# Mutating a nanobody against a DUF151 domain-containing protein

The target was a DUF151 domain-containing protein: MDVLIDSIRAVETPTGMVPVVLLAPRDDPESEAVFAIYVGVDEARSIARGQDAVDLPRPFTHDLFLDAIEELGGRVATVAVSDLEEGTYYADLELDTPRTEASLDARPSDAIALAARTGAPIAVDDDLFESESQNRQEFEDLAEIRELMRHE

The starting nanobody, numbered sequentially rather than by an antibody scheme, was: QVQLQESGGGLVQTGGSLRLSCKASGRTRRIFMMAWSRQAPGKQREFVASIIFQNGGTYYSGSVKGRFTVSRDNAKETVYLQMNDLKPEDSAVYYCAALEPPPSRRSGTSFDYWGRGTQVTVSS

Backbone model:
């Protein structure tokens, strides 16, 4: 299932804020079903910066990684959240390179950060989305992470 | 419902080590975070350490950072607290806690589930 980044929201916990990336179906962006991926603050910041095309004086880690891929003649072709094992989501980072196509195992947060920068398609396995998606209403009252970052 | 059972507490000398365990049972599928808190006699319960299940992220209070380590096993139903370089002020009942993902209006002021606690006593 092709998805898009719907929003990045903040879950408040007794020990602080935990970001959540919400993925909505591309063909139905206002669907009640969303796929939620919990990430660290630095990872959420990177994803948001990638979406906003923020230029930095020094490249962030994901920017440097893309620069290296591109200097070697490659590109990010697709990103897929493809597996859940013992409560942890796994992603595949599909690269096109001059010599071959490559598939790398990646954290969903890193793969999504690269997709946000490149516009590469993001997918979630159909069975995984059906079994693990949550209702959008569970998240609608949460603050968006961009608003919290702007008040820093 | 989730049930939490702590174990591994006991008496240890200053500078010593203990490892606490917390086993989660019941409907554990939705647990997103587990944490350790402690309460000394006459004091408020205070946060010690936490671990986020989906990404393995850990957080520590300033008083234990560098001495304590929170971790979980590969089965994801047991969380550990390795306590090193123990001090008398670490003496407390240690509680395991768990948090499920929020419903839309729940504030993050409290954990959803708590264990019964295990006593840690550090002697001089």
């Amino acid at each position: 299932m092709d998805v898009l980044i719907d929003s990045i929201r903040a879950v408040e916990t007794p020990t602080g804020m935990v970001p959540v990336v919400l993925l909505a179906p591309r063909d139905d962006p206002e669907s009640e079903a969303v796929f939620a991926i919990y990430v660290g603050v630095d990872e959420a910041r990177s994803i948001a910066r990638g979406q906003d095309a923020v230029d930095l004086p020094r490249p962030f880690t994901h920017d440097l990684f893309l620069d290296a891929i591109e200097e070697l003649g490659g590109r990010v072709a697709t990103v897929a959240v493809s597996d859940l094992e013992e409560g942890t989501y796994y992603a595949d980072l599909e690269l096109d390179t001059p010599r071959t196509e490559a598939s790398l195992d990646a954290r969903p947060s890193d793969a999504i950060a690269l997709a946000a920068r490149t516009g590469a398609p993001i997918a979630v396995d159909d069975d995984l989305f059906e079994s693990e998606s949550q209702n959008r209403q569970e998240f609608e009252d949460l603050a968006e992470i961009r608003e919290l970052m702007r008040h820093e | 419902q989730v049930q939490l059972q702590e174990s591994g507490g006991g008496l240890v000398q200053t500078g010593g080590s203990l490892r606490l365990s917390c086993k989660a049972s019941g409907r554990t599928r939705r647990i997103f975070m587990m944490a350790w808190s402690r309460q000394a006699p006459g004091k408020q319960r205070e946060f010690v350490a936490s671990i986020i299940f989906q990404n393995g992220g850990t957080y520590y209070s300033g008083s234990v950072k560098g001495r304590f380590t929170v971790s979980r096993d590969n089965a994801k139903e047991t969380v550990y607290l390795q306590m090193n370089d123990l001090k008398p002020e670490d003496s407390a009942v240690y509680y395991c806690a768990a948090l499920e993902p929020p419903p839309s209006r729940r504030s993050g002021t409290s954990f959803d589930y708590w264990g019964r606690g295990t006593q840690v006593t550090v002697s001089s």

All structures and binding outcomes here were predicted computationally, and none was measured.

1. Binder Asn55, in CDR2, grazed target Tyr38, Val39 and Gly40 and was mutated to Asp. The predicted result was stronger binding, and this variant became the baseline. Asp55 lay against target Val39, hydrogen-bonded to the backbone and side chain of Ser109, and formed a salt bridge with Arg107. A compact, charged hydrogen-bond acceptor apparently suited this site.

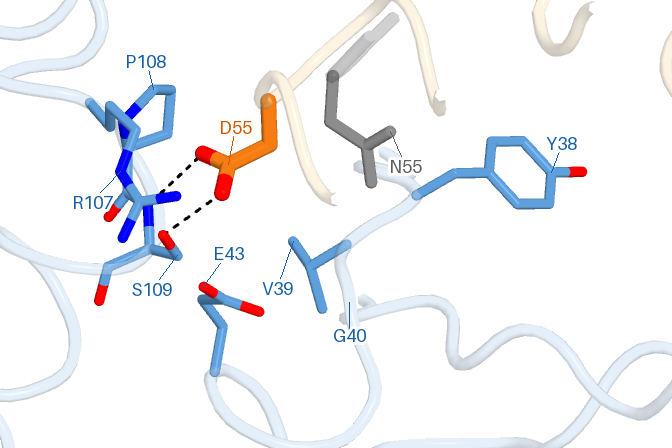
Asn55 to Asp, with the old side chain gray, the new one orange, and target residues including Val39, Arg107 and Ser109 blue. Each close-up shows one of several predicted models, with close polar atoms joined by dashes; the text goes by what most predictions agree on, which may be fewer bonds.

2. Binder Ser110, in CDR3, brushed target Pro14 and was mutated to Phe. In this variant, the predicted interaction was greatly weakened, and the baseline stood. No reliable binding geometry emerged, so crowding by the large ring remained only a guess.

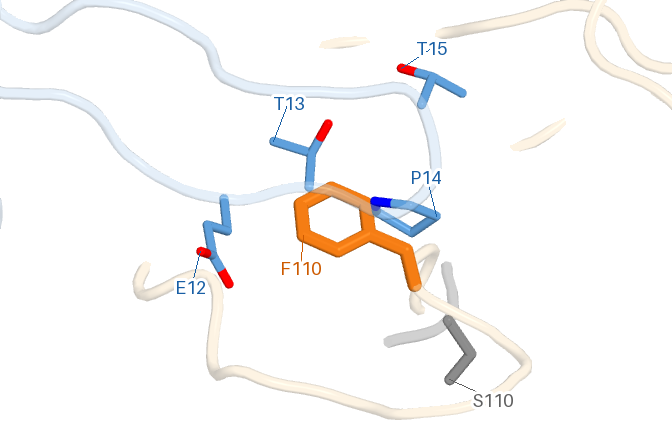
Ser110 to Phe, overlaid on the baseline pose near target Thr13, Pro14 and Thr15.

3. Binder Arg30 in CDR1 and Pro101 in CDR3 were both mutated to Leu. Arg30 had lacked a stable contact, while Pro101 had rested on target Tyr38. The pair strengthened predicted binding and was carried forward. Neither leucine consistently reached the target, so the contacts did not explain the gain.

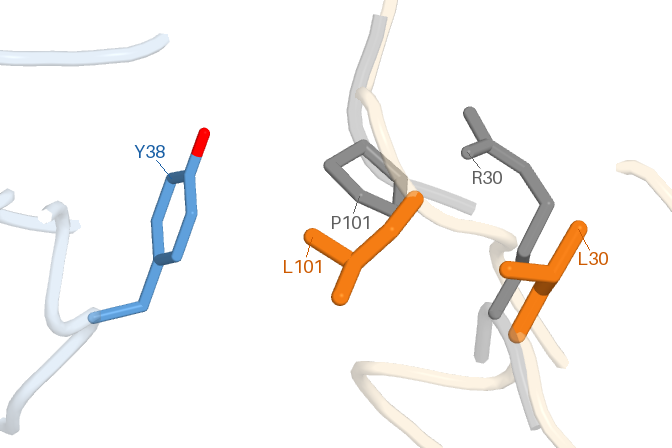
Arg30 to Leu and Pro101 to Leu, with target Tyr38.

4. In CDR2, Phe53 to Trp was combined with Gly56 to Arg. The Phe53 backbone had hydrogen-bonded to target Thr88, and Gly56 had skimmed target Arg107. What followed was impaired binding in the model, and neither mutation was kept. Trp53 retained its bond and reached target Glu86 and Gly87, while Arg56 leaned on target Thr88. However, binder Gln54 lost its backbone bond to target Gly87, which may have outweighed the additions.

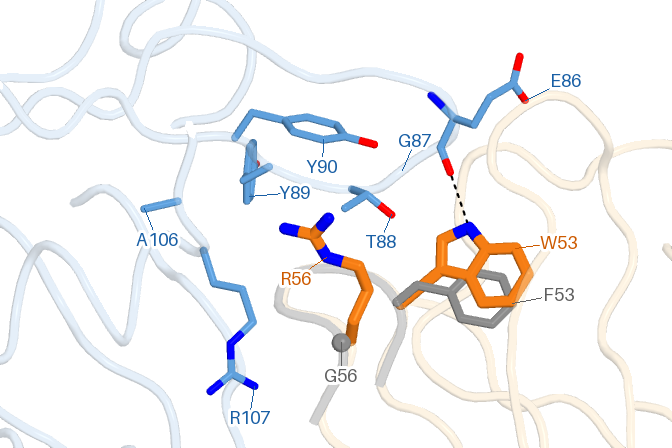
Phe53 to Trp and Gly56 to Arg, with target Glu86, Gly87, Thr88 and Arg107.

5. Binder Phe53, backbone-bonded to target Thr88, was mutated to Arg, and CDR3 Phe111, which covered target Pro14 and Thr15, to Gly. The modelled interaction was much weaker, and the variant was dropped. It could not be placed reliably on the target. Removing either aromatic ring might have been responsible.

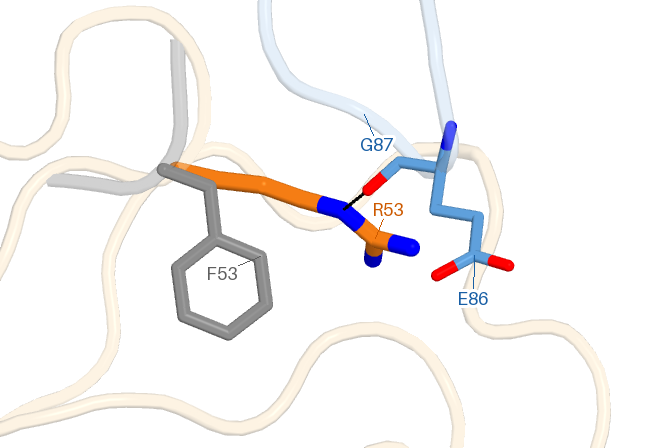
Phe53 to Arg, with target Glu86 and Gly87.

6. In CDR2, Ile52 to Leu was paired with Tyr59 to Asp. Ile52 had touched target Val18 and Tyr38, whereas Tyr59 had no lasting contact. The mutations strengthened predicted binding and entered the baseline. Leu52 sat against target Val18 and Val39, and Asp59 remained without a steady partner. Leucine may have fitted the two valines better, although its effect was not isolated.

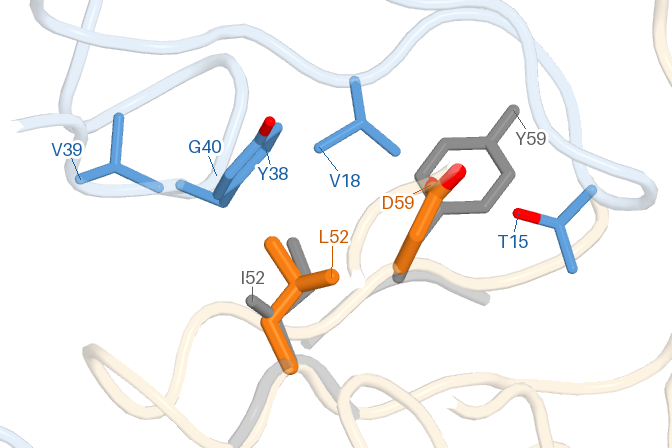
Ile52 to Leu and Tyr59 to Asp, with target Val18, Tyr38 and Val39.

7. Binder Asp55, which contacted target Val39 and hydrogen-bonded to Ser109, was mutated to Val. A large loss of predicted binding followed, so Asp was retained. The binder shifted, Val55 met target Tyr38, and binder Phe53 and Gln54 lost their bonds to target Thr88 and Tyr38, respectively. Valine's side chain cannot hydrogen-bond, which suggested that Asp55's polar contacts had helped position the whole loop.

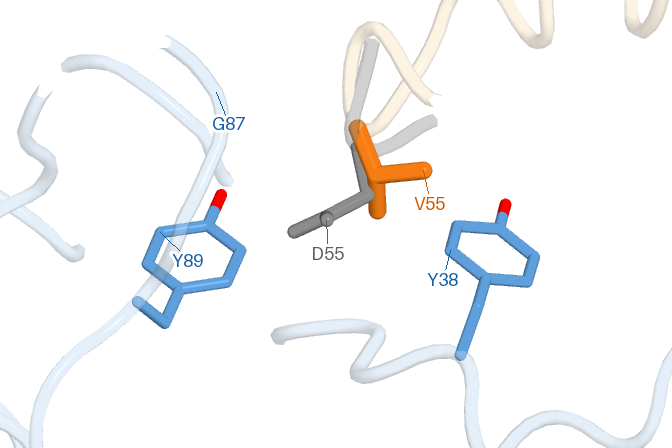
Asp55 to Val near target Tyr38, Gly87 and Tyr89, with the old binder overlaid on the new pose.

8. Binder Asp55, the partner of target Val39 and Ser109, was mutated to Tyr, and CDR3 Thr109, at the edge of target Pro14, to Pro. In this variant, the computed interaction was far weaker, and the baseline stood. The pose moved, placing Tyr55 against target Tyr38 and Val39, and Pro109 against target Thr13 and Pro14. Losing the bonds to target Ser109 was again a plausible cause, though the proline could have contributed.

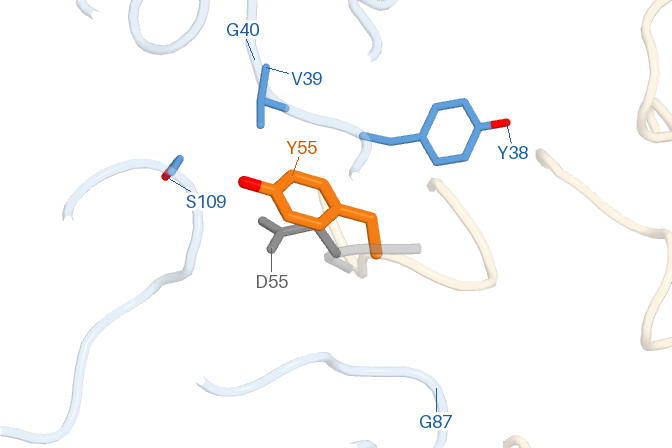
Asp55 to Tyr near target Tyr38, Val39 and Ser109, with the old binder overlaid on the new pose.

9. Binder Gln54 to Trp was combined with Ser110 to Val. Gln54 had hydrogen-bonded to the backbone of target Tyr38, rested on Tyr89, and paired backbone to backbone with Gly87 and Tyr89; binder Ser110 had grazed target Pro14. The mutations sharply weakened predicted binding and were discarded. In a shifted pose, Trp54 lay against target Val18, Tyr38 and Val39 without those bonds, while Val110 stayed peripheral. The bulky ring probably disturbed the seating of CDR2.

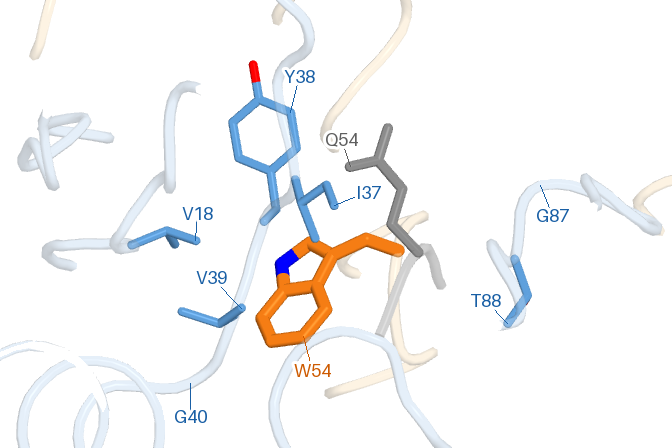
Gln54 to Trp, with target Val18, Tyr38, Val39 and Gly87.

10. Binder Gln54, bonded to target Tyr38, Gly87 and Tyr89, was again mutated to Trp, now alongside Gly108 to Thr in CDR3. Gly108 had lightly touched target Glu12, Thr13 and Pro14. The predicted consequence was severe impairment, and neither mutation was kept. Thr108 reached target Glu12, but Trp54 again traded hydrogen bonds for nonpolar contacts. The repetition pointed to tryptophan, although it was never tried alone.

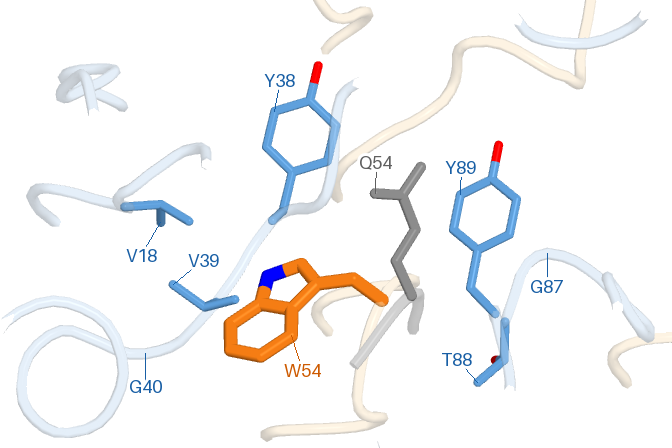
Gln54 to Trp, with target Val18, Tyr38, Val39 and Tyr89.

11. Binder Met33 in CDR1, which lay on target Thr13, and binder Phe111, which covered target Pro14 and Thr15, were both mutated to Asn. The modelled interaction was greatly weakened, and the variant was set aside. Asn33 only brushed target Thr15, and Asn111 held no stable contact. Short polar side chains seemed unable to replace the nonpolar cover over this target loop.

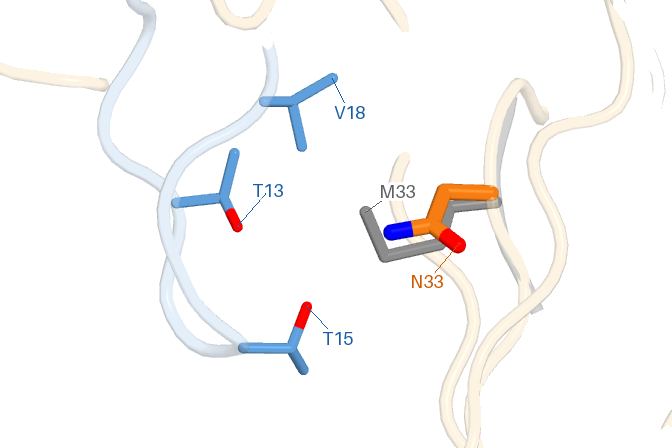
Met33 to Asn, with target Thr13, Thr15 and Val18.

12. Binder Met33, in contact with target Thr13, was next mutated alone, to Glu. This weakened predicted binding, so Met stayed. Glu33 hydrogen-bonded to target Thr15 but gave up the Thr13 contact. The new bond probably did not repay the lost packing and the cost of drawing a charge out of water.

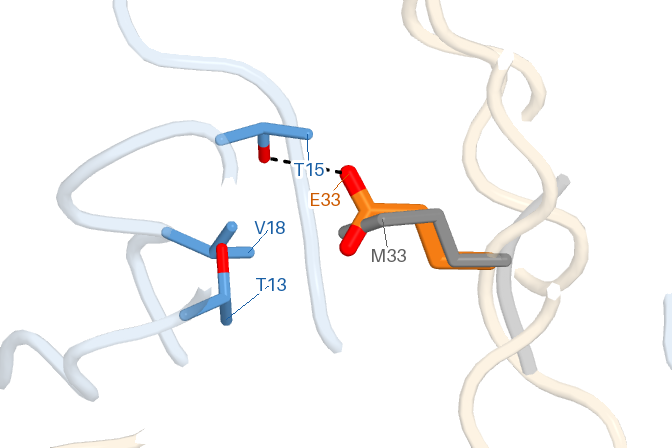
Met33 to Glu, with target Thr13, Thr15 and Val18.

13. Binder Phe53 to Leu was paired with Asp55 to Tyr, replacing residues bonded to target Thr88 and Ser109, respectively. A large drop in computed binding followed, and the baseline was unchanged. Leu53 scarcely reached target Gly87 and Thr88, Tyr55 met target Tyr38 and Val39, and binder Gln54 lost its backbone pairing. As in variants 7 and 8, removing Asp55 may have loosened the neighboring bonds.

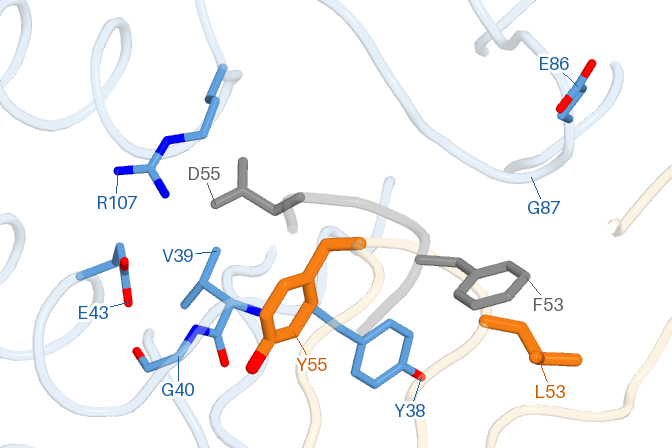
Phe53 to Leu and Asp55 to Tyr, with target Tyr38, Val39 and Gly87.

14. In CDR2, Ser50, which skimmed target Thr15, was mutated to Leu, and Gln54, bonded to target Tyr38, Gly87 and Tyr89, to Lys. In this variant, the predicted interaction was far weaker, and both mutations were dropped. The model found no dependable pose. The result fitted a preference for Gln54, but added bulk at position 50 could also have mattered.

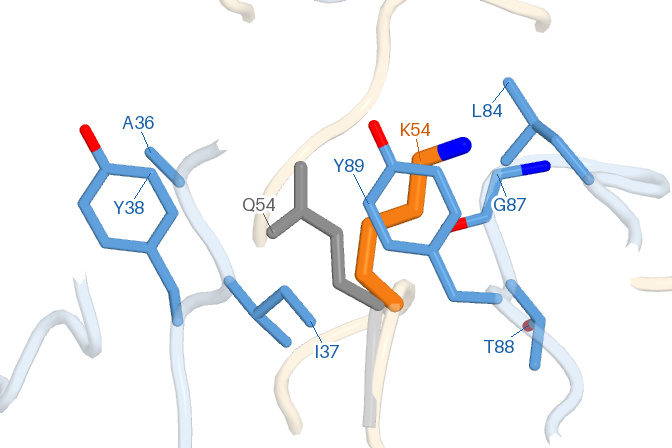
Gln54 to Lys, overlaid on the baseline pose near target Tyr38, Gly87 and Tyr89.

15. Binder Ser107, in CDR3, made marginal contact with target Glu12 and was mutated to Pro. The mutation strengthened predicted binding and joined the baseline. Pro107 nestled against target Val11 and Tyr38. Binder Met33 and Leu99 gained contacts with target Thr15 and Pro14, respectively, and binder Arg27 formed a salt bridge with target Glu86. The ring likely supplied nonpolar surface while stiffening CDR3.

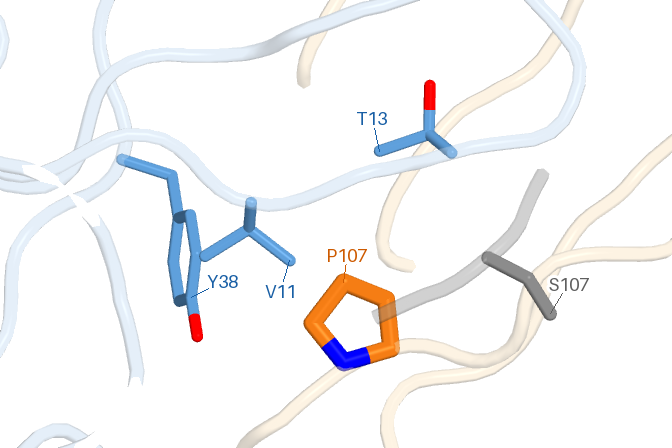
Ser107 to Pro near target Val11, Thr13 and Tyr38, with the old binder overlaid on the new pose.

16. Binder Gly56, which grazed target Arg107, was mutated to Pro. The prediction was essentially no net effect on binding, and Gly was retained. In a shifted pose, Pro56 touched target Thr88 and Arg107 and bonded to the latter through its backbone. Binder Arg27 and Arg106 lost their salt bridges to target Glu86 and Asp141, perhaps cancelling the gain.

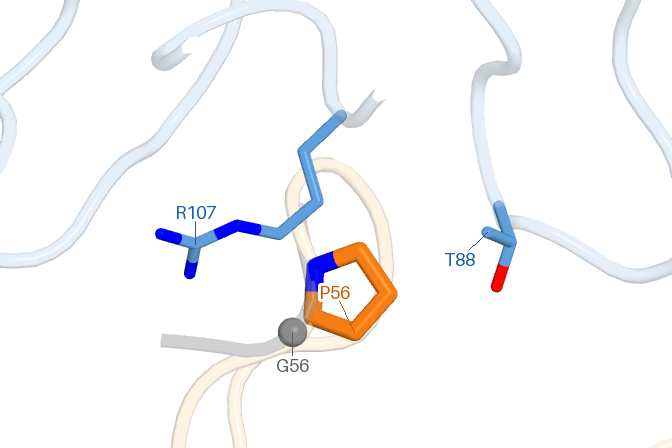
Gly56 to Pro, with target Thr88 and Arg107.

The best design was variant 15, predicted to bind far better than the start. It carried Arg30 to Leu, Ile52 to Leu, Asn55 to Asp, Tyr59 to Asp, Pro101 to Leu and Ser107 to Pro: QVQLQESGGGLVQTGGSLRLSCKASGRTRLIFMMAWSRQAPGKQREFVASILFQDGGTDYSGSVKGRFTVSRDNAKETVYLQMNDLKPEDSAVYYCAALELPPSRRPGTSFDYWGRGTQVTVSS

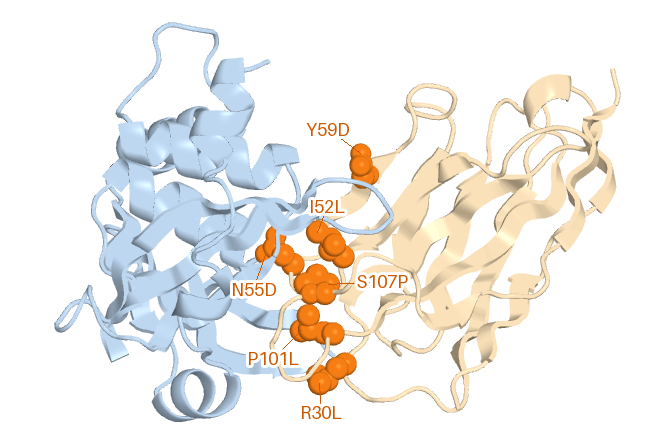
The final complex, with the target pale blue, the binder pale orange and the mutated side chains as orange spheres.

Against this target, the predictions favored a hydrogen-bonded CDR2. Binder Asp55 supplied a small acceptor for target Ser109, Gln54 bonded to the backbone of target Tyr38, and the backbone of binder residues 53 and 54 engaged target Gly87 to Tyr89. Beside them, aliphatic Leu52 met target Val18 and Val39. The predictions also favored nonpolar side chains nearby: binder Met33 and Phe111 over target Thr13 to Thr15, and binder Pro107 against target Val11 and Tyr38. Binder Arg27, Arg105 and Arg106 paired with target Glu86, Glu132 and Asp141, though no mutation tested them.

The predictions disfavored hydrophobic replacements for binder Asp55, an acid at position 33 and a large ring at 110. With less certainty, because the mutations came in pairs, they also disfavored replacing Phe53, Gln54 or Phe111. Extra contacts did not improve predicted binding when they came at the expense of the CDR2 hydrogen bonds.